# Minibinder design against a dinitrogenase iron-molybdenum cofactor biosynthesis domain-containing protein

Target, from Candidatus Methanofastidiosa: MKVAIPTGFIGGLEDEIFPHFGKAPTFTLVDIKDNMVKSTEIIKNSGEHFGGLLTPSDILLEKNIQALICLGAGPRALEKLRSQKVEIYITIQGLAKEALEYFIQGRLHKMSNEEACKDHMH

Starting binder: MSEAVEKFIKELEKIPEEDETRMYYEIFIFLKKRLSREEVAELIVRINALDGDLEEIKEAIREFFSQ

Computed backbone of the complex, before any changes:
């Protein structure tokens, strides 16, 4: 299972979770198997243009992430990830490694479809 | 507390509009120093829903600290 965590300017599991998913300087990608961390990868959330082609969500989707751990987001900011079946988990401030431990233990709040679609009138 | 909040809001106004990453970082540092982890989580959710509107973000911070 591949999980993304928005992180600060250094990145990695020892960095703090960045408060805004889309404006985080880096993402820390974690591959989890059998409740163990198999690998980590730090990628830049490039503010450099790719001709304006890739949003933060597009960058993460290209990495085949299955879950995002974040401090919180408006439902509109996460729409693209959720439309591609990426699960969203809400944590509190702290180190990326602390949130990841809670995630592995099943202790993080998973954003429901109802919370995510509050602004969508169908 | 209101004096520290207003001083901080003036500092936010000095950040270039295009540097939203810096804005969110500075807000996060300010909140962490003064609020519990649970309070920071609550306010960050509210701020992130404002879609980067600085005037609304400033008001949300003022309101939260005026409670």
């Amino acid at each position: 299972m591949k999980v993304a965590i928005p992180t600060g300017f250094i990145g990695g599991l020892e960095d703090e979770i960045f408060p805004h998913f889309g404006k985080a300087p880096t993402f820390t990608l974690v591959d989890i198997k059998d409740n163990m961390v198999k690998s980590t990868e730090i990628i830049k959330n490039s503010g450099e243009h790719f001709g304006g082609l890739l949003t933060p969500s597009d960058i993460l989707l290209e990495k085949n992430i299955q879950a995002l751990i974040c401090l919180g987001a408006g439902p509109r900011a996460l729409e693209k990830l959720r439309s591609q079946k990426v699960e969203i988990y809400i944590t509190i401030q702290g180190l990326a490694k602390e949130a990841l431990e809670y995630f592995i233990q099943g202790r993080l709040h998973k954003m429901s479809n109802e919370e995510a679609c509050k602004d969508h009138m169908h | 507390m209101s004096e520290a909040v207003e001083k901080f809001i003036k500092e936010l106004e000095k950040i270039p509009e295009e540097d939203e990453t810096r804005m969110y970082y500075e807000i996060f540092i300010f909140l962490k120093k003064r609020l519990s982890r649970e309070e920071v989580a609550e306010l960050i959710v509210r701020i992130n829903a404002l879609d980067g509107d600085l005037e609304e973000i400033k008001e949300a911070i003022r309101e939260f600290f005026s409670q």

All structures and outcomes here were computed predictions, not laboratory measurements.

## Step 1: Binder positions 20 and 44

Changing Glu20 to Gln in helix 2 and Ile44 to His in helix 3 ranked far worse than the start. No reliable pose emerged. Glu20 had formed a salt bridge with the target's Lys23, and Ile44 had rested against its Pro19. Losing either the charge or the nonpolar fit could have been responsible.

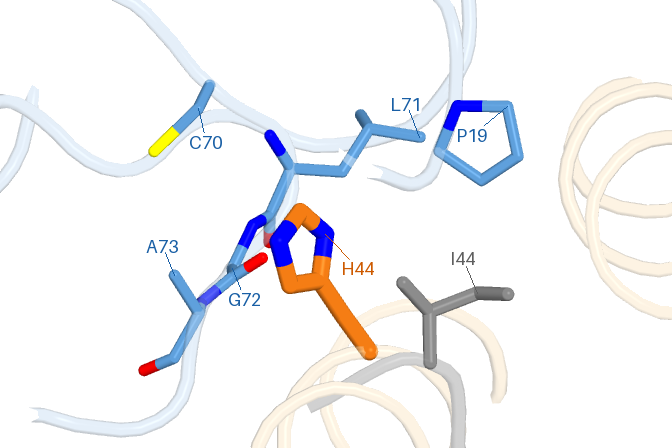
Ile44 to His, overlaid on the earlier pose near Pro19 and Leu71, with the old side chain gray, the new one orange and target residues blue. The close-ups each come from a single predicted structure, whose polar contacts are dashed; the discussion ignores those that don't recur across predictions.

## Step 2: Binder position 41

Ala41 to Ser, in helix 3, ranked better and was kept. Serine still touched the target's Ile92 and added a hydrogen bond to its Gln93 backbone, the likely source of the gain. The target's Leu71 also switched partners, from binder Phe28 to Ile44.

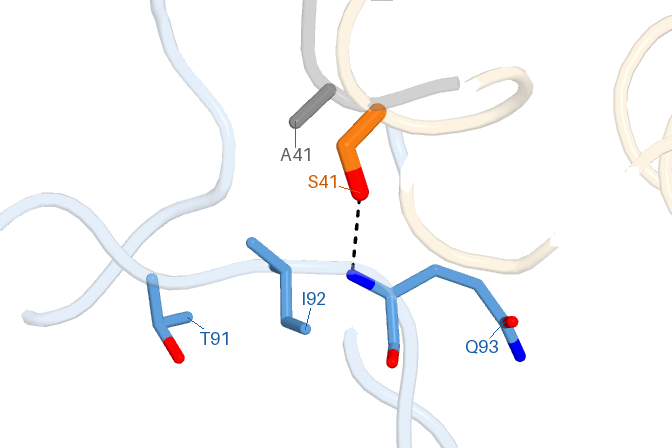
Ala41 to Ser beside target Ile92 and Gln93.

## Step 3: Binder position 37

With Arg37 changed to Glu in helix 3, the design ranked far worse. Arginine had bonded to the target's Gln93 backbone and paired with its Glu98. Glutamate merely touched Gln93, and its negative charge probably suited Glu98 poorly.

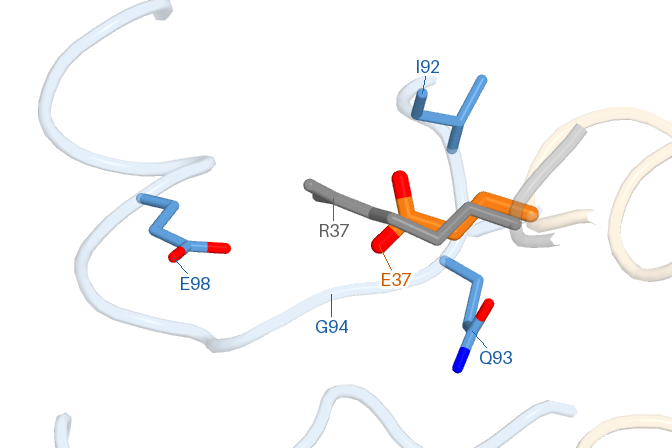
Arg37 to Glu near target Gln93 and Glu98.

## Step 4: Binder position 51

Asp51 to Tyr, in a loop, ranked about level with the best design so far and was not kept. Aspartate had lacked a lasting contact, whereas tyrosine lay against the target's Gly74 and Arg76 and bonded to the Arg76 backbone. Why this brought no gain was unclear.

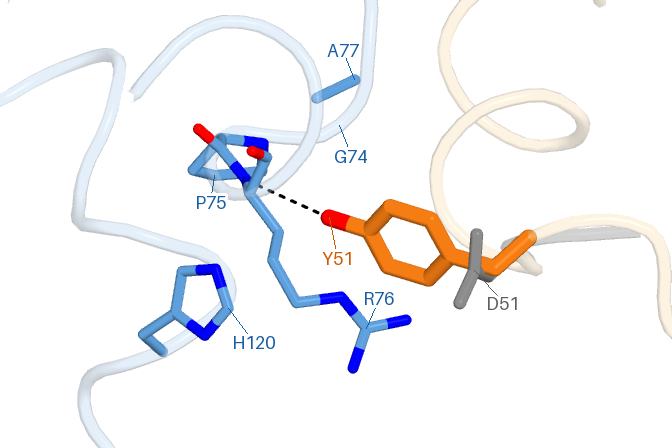
Asp51 to Tyr near target Gly74 and Arg76.

## Step 5: Binder positions 45, 49 and 51

Val45 to Thr and Ala49 to Leu in helix 3, together with Asp51 to Tyr, ranked better, and all were carried forward. Thr45 settled against the target's Gly72, and Leu49 grazed its Gly74 and Pro75. Tyr51 repeated its step 4 contacts and now also hydrogen-bonded to target Asp119. Since tyrosine alone had not helped, the gain apparently needed at least one helix change.

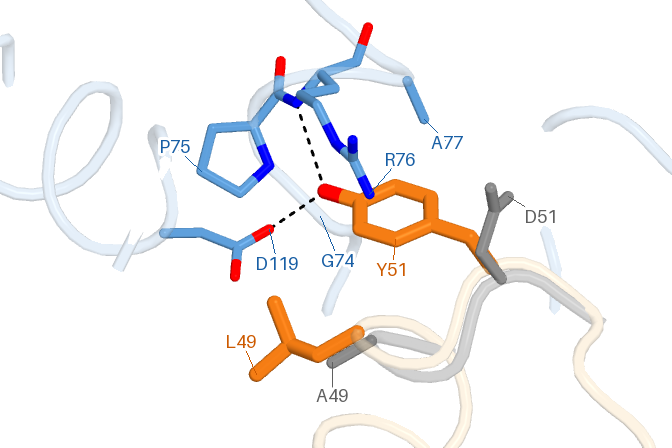
Asp51 to Tyr and Ala49 to Leu near target Gly74, Pro75, Arg76 and Asp119.

## Step 6: Binder positions 24 and 48

Tyr24 to Gln in helix 2 and Asn48 to Met in helix 3 ranked far worse, leaving the pose uncertain. Tyr24 had covered the target's Phe18, His20 and Lys23, while Asn48 had bonded to its Pro19 and Gly72 backbone. Glutamine lacks the ring, and methionine lacks the amide for those bonds.

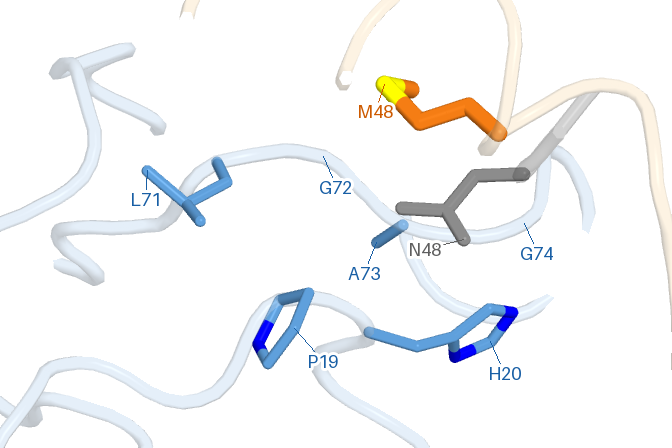
Asn48 to Met near target Pro19, His20 and Gly72.

## Step 7: Binder positions 25, 28 and 44

Combining Tyr25 to Thr and Phe28 to Tyr, both in helix 2, with Ile44 to Met ranked far worse. The binder could not be placed reliably. The original residues had covered a largely nonpolar target surface, including Phe9, Phe18, Pro19 and Leu71, and any of the replacements might have spoiled that fit.

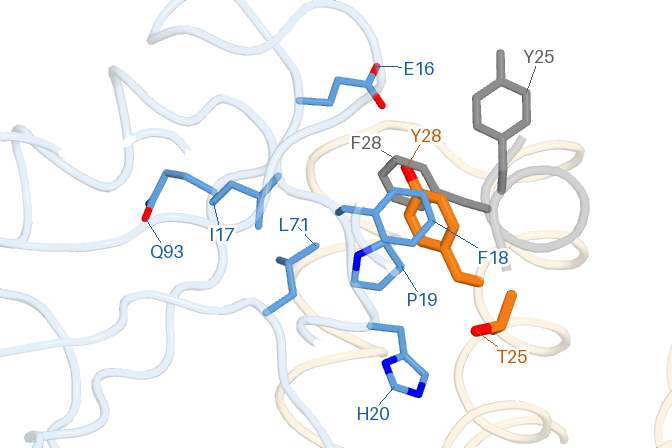
Phe28 to Tyr and Tyr25 to Thr near target Phe18, Pro19 and Gln93.

## Step 8: Binder positions 38 and 51

The design ranked worse with Glu38 changed to Ser in helix 3 and Tyr51 to Leu. Neither new residue held a contact, and binder Thr45 left the target's Gly72. Glu38 had only brushed target Ile92, so losing tyrosine's packing and hydrogen bonds seemed the likelier cause.

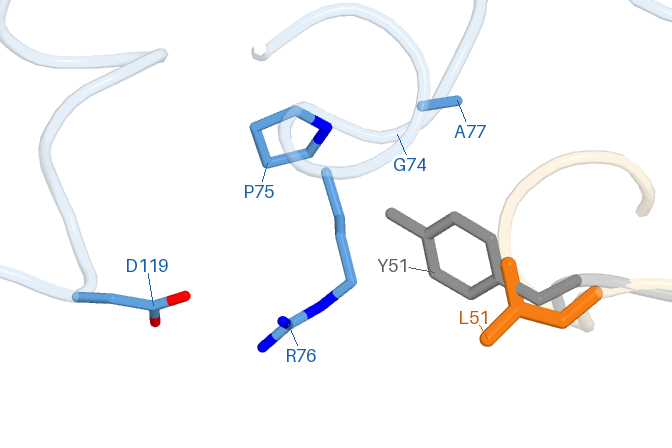
Tyr51 to Leu near target Gly74, Arg76 and Asp119.

## Step 9: Binder positions 24, 41 and 45

Tyr24 to Trp, Ser41 to Asp and Thr45 to Glu together ranked far worse, with no dependable pose. Tryptophan may have crowded the target's Phe18 and His20. Alternatively, the new acids may have fitted badly where small, neutral side chains had met its Gln93 backbone and Gly72.

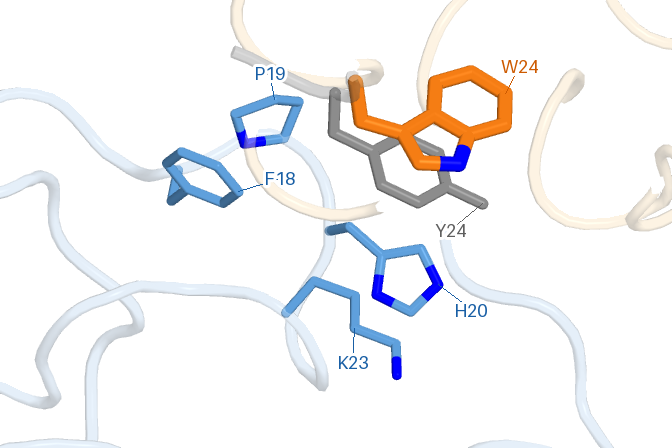
Tyr24 to Trp, overlaid on the earlier pose near target Phe18, His20 and Lys23.

## Step 10: Binder position 32

Lys32 to Arg, in helix 2, ranked far worse. The salt bridge to the target's Glu16 survived, but contact with its Gln93 did not. Binder Arg37 and Tyr51 also lost their bonds to the target backbone, suggesting that the bulkier charged group shifted the whole binder.

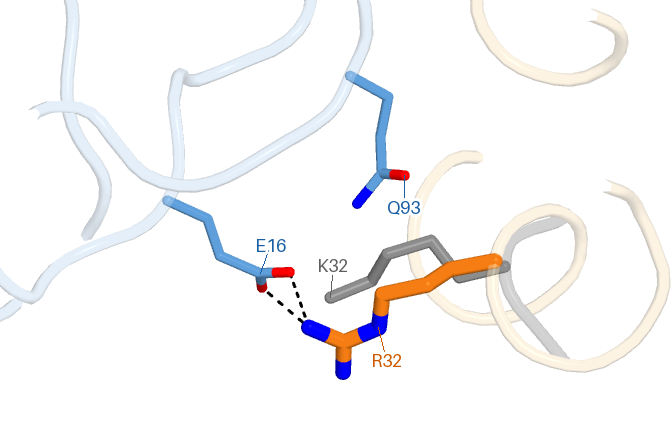
Lys32 to Arg near target Glu16 and Gln93.

## Step 11: Binder position 28

On its own, Phe28 to Asn ranked far worse and left no trustworthy pose. The ring had spanned the target's Glu16, Pro19 and Gln93, a space that a small polar amide probably could not fill.

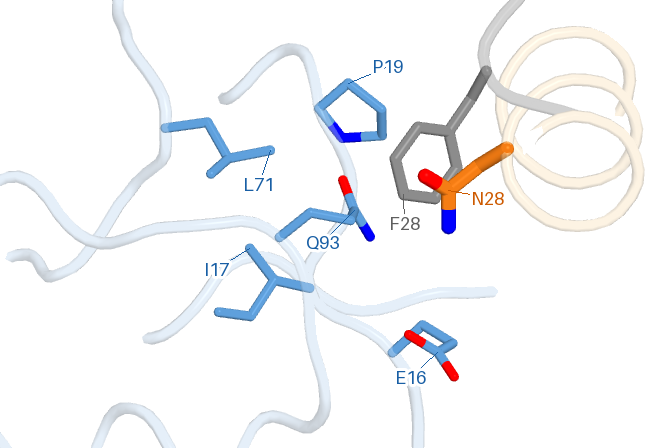
Phe28 to Asn near target Glu16, Pro19 and Gln93.

## Step 12: Binder positions 37, 40 and 51

Changing Arg37 to Ile, Val40 to Ile in helix 3 and Tyr51 to Arg ranked far worse. The docking was unresolved. As in step 3, the partner for the target's Glu98 was gone, though added bulk beside its Gln93 or a positive charge near its Arg76 could also have hurt.

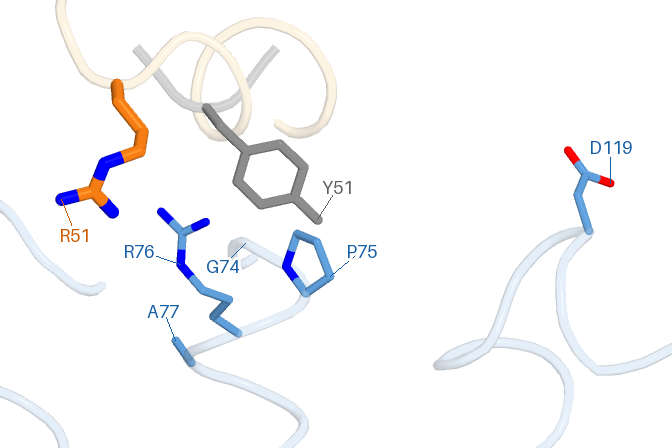
Tyr51 to Arg near target Arg76 and Asp119.

## Step 13: Binder positions 25 and 51

Tyr25 to Glu with Tyr51 to Glu ranked worse. Glu25 still touched the target's Phe18 but lost its Phe9, as did binder Thr21. Binder Phe28 and Lys32 also stopped packing against target Glu16. Glu51 bonded to the backbone of target Arg76 and Ala77 but gave up Asp119.

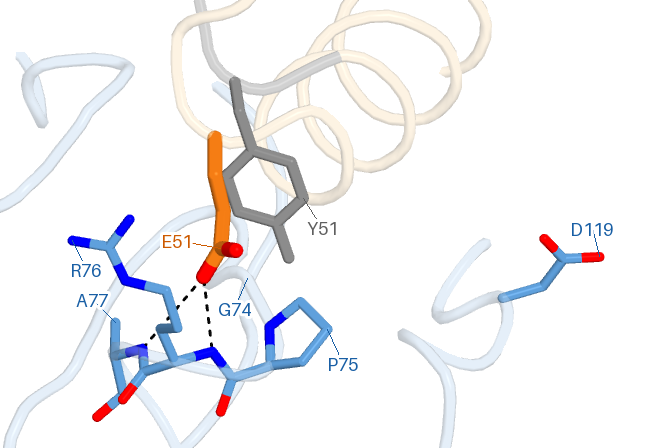
Tyr51 to Glu near target Arg76, Ala77 and Asp119.

## Step 14: Binder positions 25 and 38

Paired with Glu38 to Tyr, Tyr25 to Glu ranked far worse. Tyr38 reached the target's Ile92, but helix 2 lost the same packing on target Phe9 and Glu16 as in step 13. The repetition suggested that an acid was a poor substitute for a ring beside the target's phenylalanines.

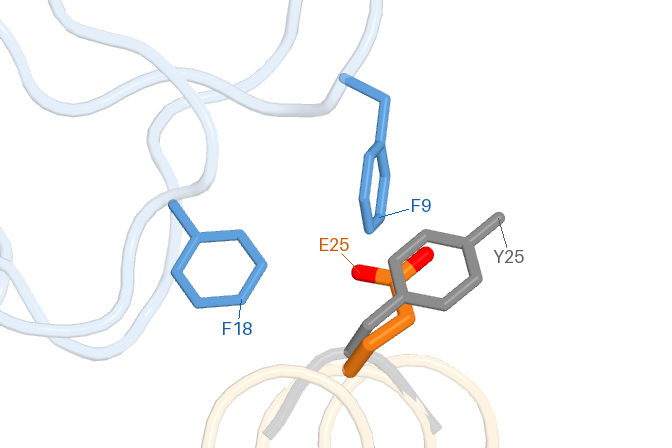
Tyr25 to Glu near target Phe9 and Phe18.

## Step 15: Binder positions 40 and 49

Val40 to Thr and Leu49 to Met ranked better, and both were kept. Threonine, similar in shape to valine, stayed against the target's Gln93 and may have suited that polar neighbor. The longer, flexible methionine reached target Asp119, whereas leucine had only skimmed Gly74 and Pro75. Neither change was tested alone.

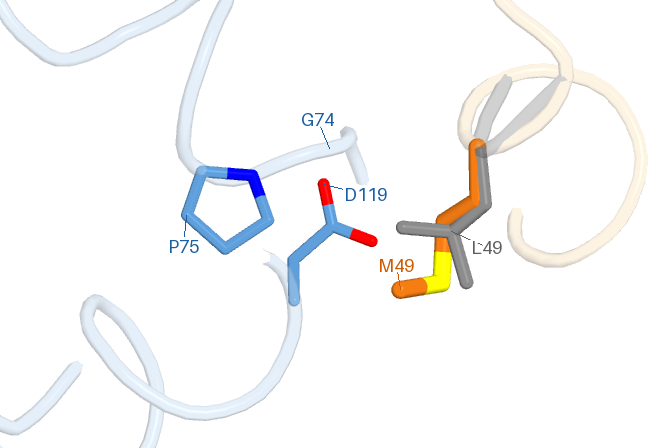
Leu49 to Met near target Gly74, Pro75 and Asp119.

## Step 16: Binder position 48

Asn48 to Gly ranked far worse than the best design so far. The hydrogen bonds to the target's Pro19 and Gly72 backbone vanished, leaving a faint contact with its His20. The amide had probably tied these target loops to the binder, and glycine may also have loosened helix 3.

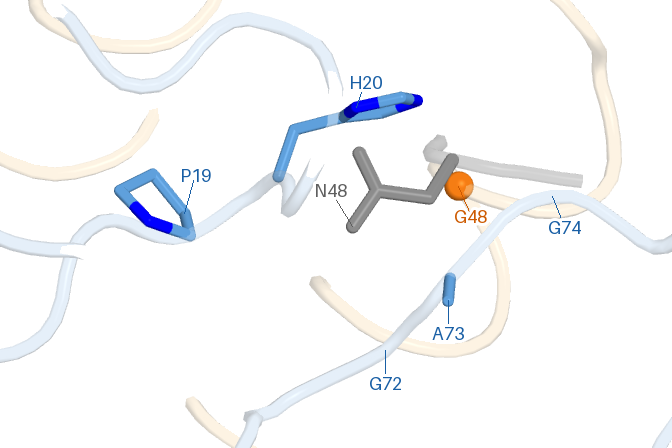
Asn48 to Gly near target Pro19, His20 and Gly72.

## Step 17: Binder positions 20 and 44

Glu20 to Asn and Ile44 to Leu ranked far worse. Asn20 touched the target's Lys23 without a salt bridge, and Leu44 kept target Pro19 but lost Leu71. Binder Tyr51 also lost its bond to the target's Arg76 backbone. As in step 1, the effects of charge and shape could not be separated.

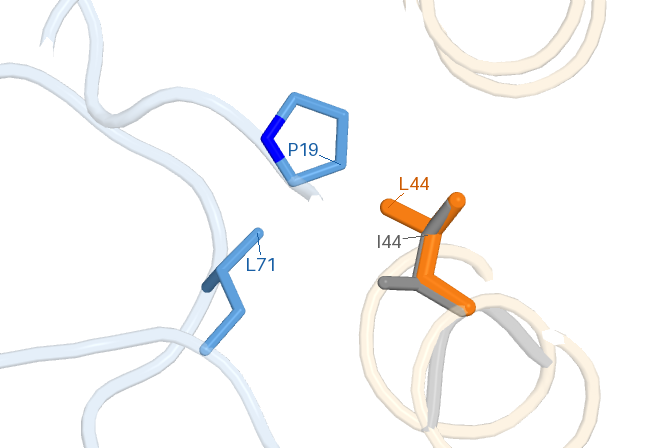
Ile44 to Leu near target Pro19 and Leu71.

## Step 18: Binder positions 28, 32 and 51

Phe28 to Met, Lys32 to Ser and Tyr51 to Trp ranked far worse. Met28 retained only the target's Pro19, Ser32 lost the salt bridge to its Glu16, and Trp51 found no stable contact. Binder Arg37 also released the target's Gln93 backbone, so the cost may have been spread across the interface.

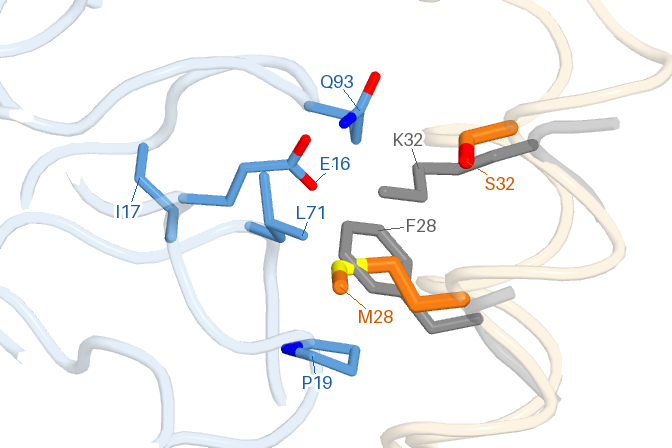
Phe28 to Met and Lys32 to Ser near target Glu16, Pro19 and Gln93.

## The final design

The step 15 design was the best overall. It ranked far better than the start and had a confidently predicted interface, carrying Val40 to Thr, Ala41 to Ser, Val45 to Thr, Ala49 to Met and Asp51 to Tyr.

Final binder: MSEAVEKFIKELEKIPEEDETRMYYEIFIFLKKRLSREETSELITRINMLYGDLEEIKEAIREFFSQ

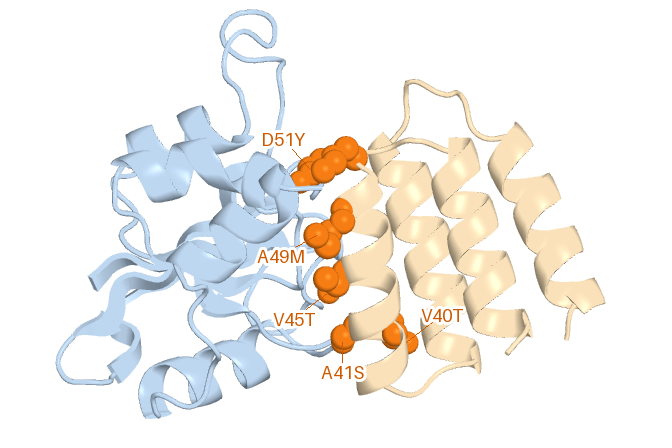
The final complex, with the target pale blue, the binder pale orange and side chains that differ from the start as orange spheres.

## What this target wants

The predictions favored an aromatic face on binder helix 2, with Phe28 over the target's Pro19 and, on evidence from combined changes, Tyr24 and Tyr25 against its Phe18. Around that face, they favored binder Lys32 opposite target Glu16, Arg37 opposite Glu98 and, less certainly, Glu20 opposite Lys23.

Along helix 3, they favored compact polar side chains that bond to the target's backbone: Ser41 to Gln93, and Asn48 to Pro19 and Gly72. Binder Ile44 supplied nonpolar packing between them. Thr40, Thr45, Met49 and Tyr51 helped only as parts of combinations, with the last two extending the interface to target Asp119.

The predictions argued against a small polar residue at binder position 28, an acid at 37 or probably 25, glycine at 48, and even the charge-preserving arginine at 32.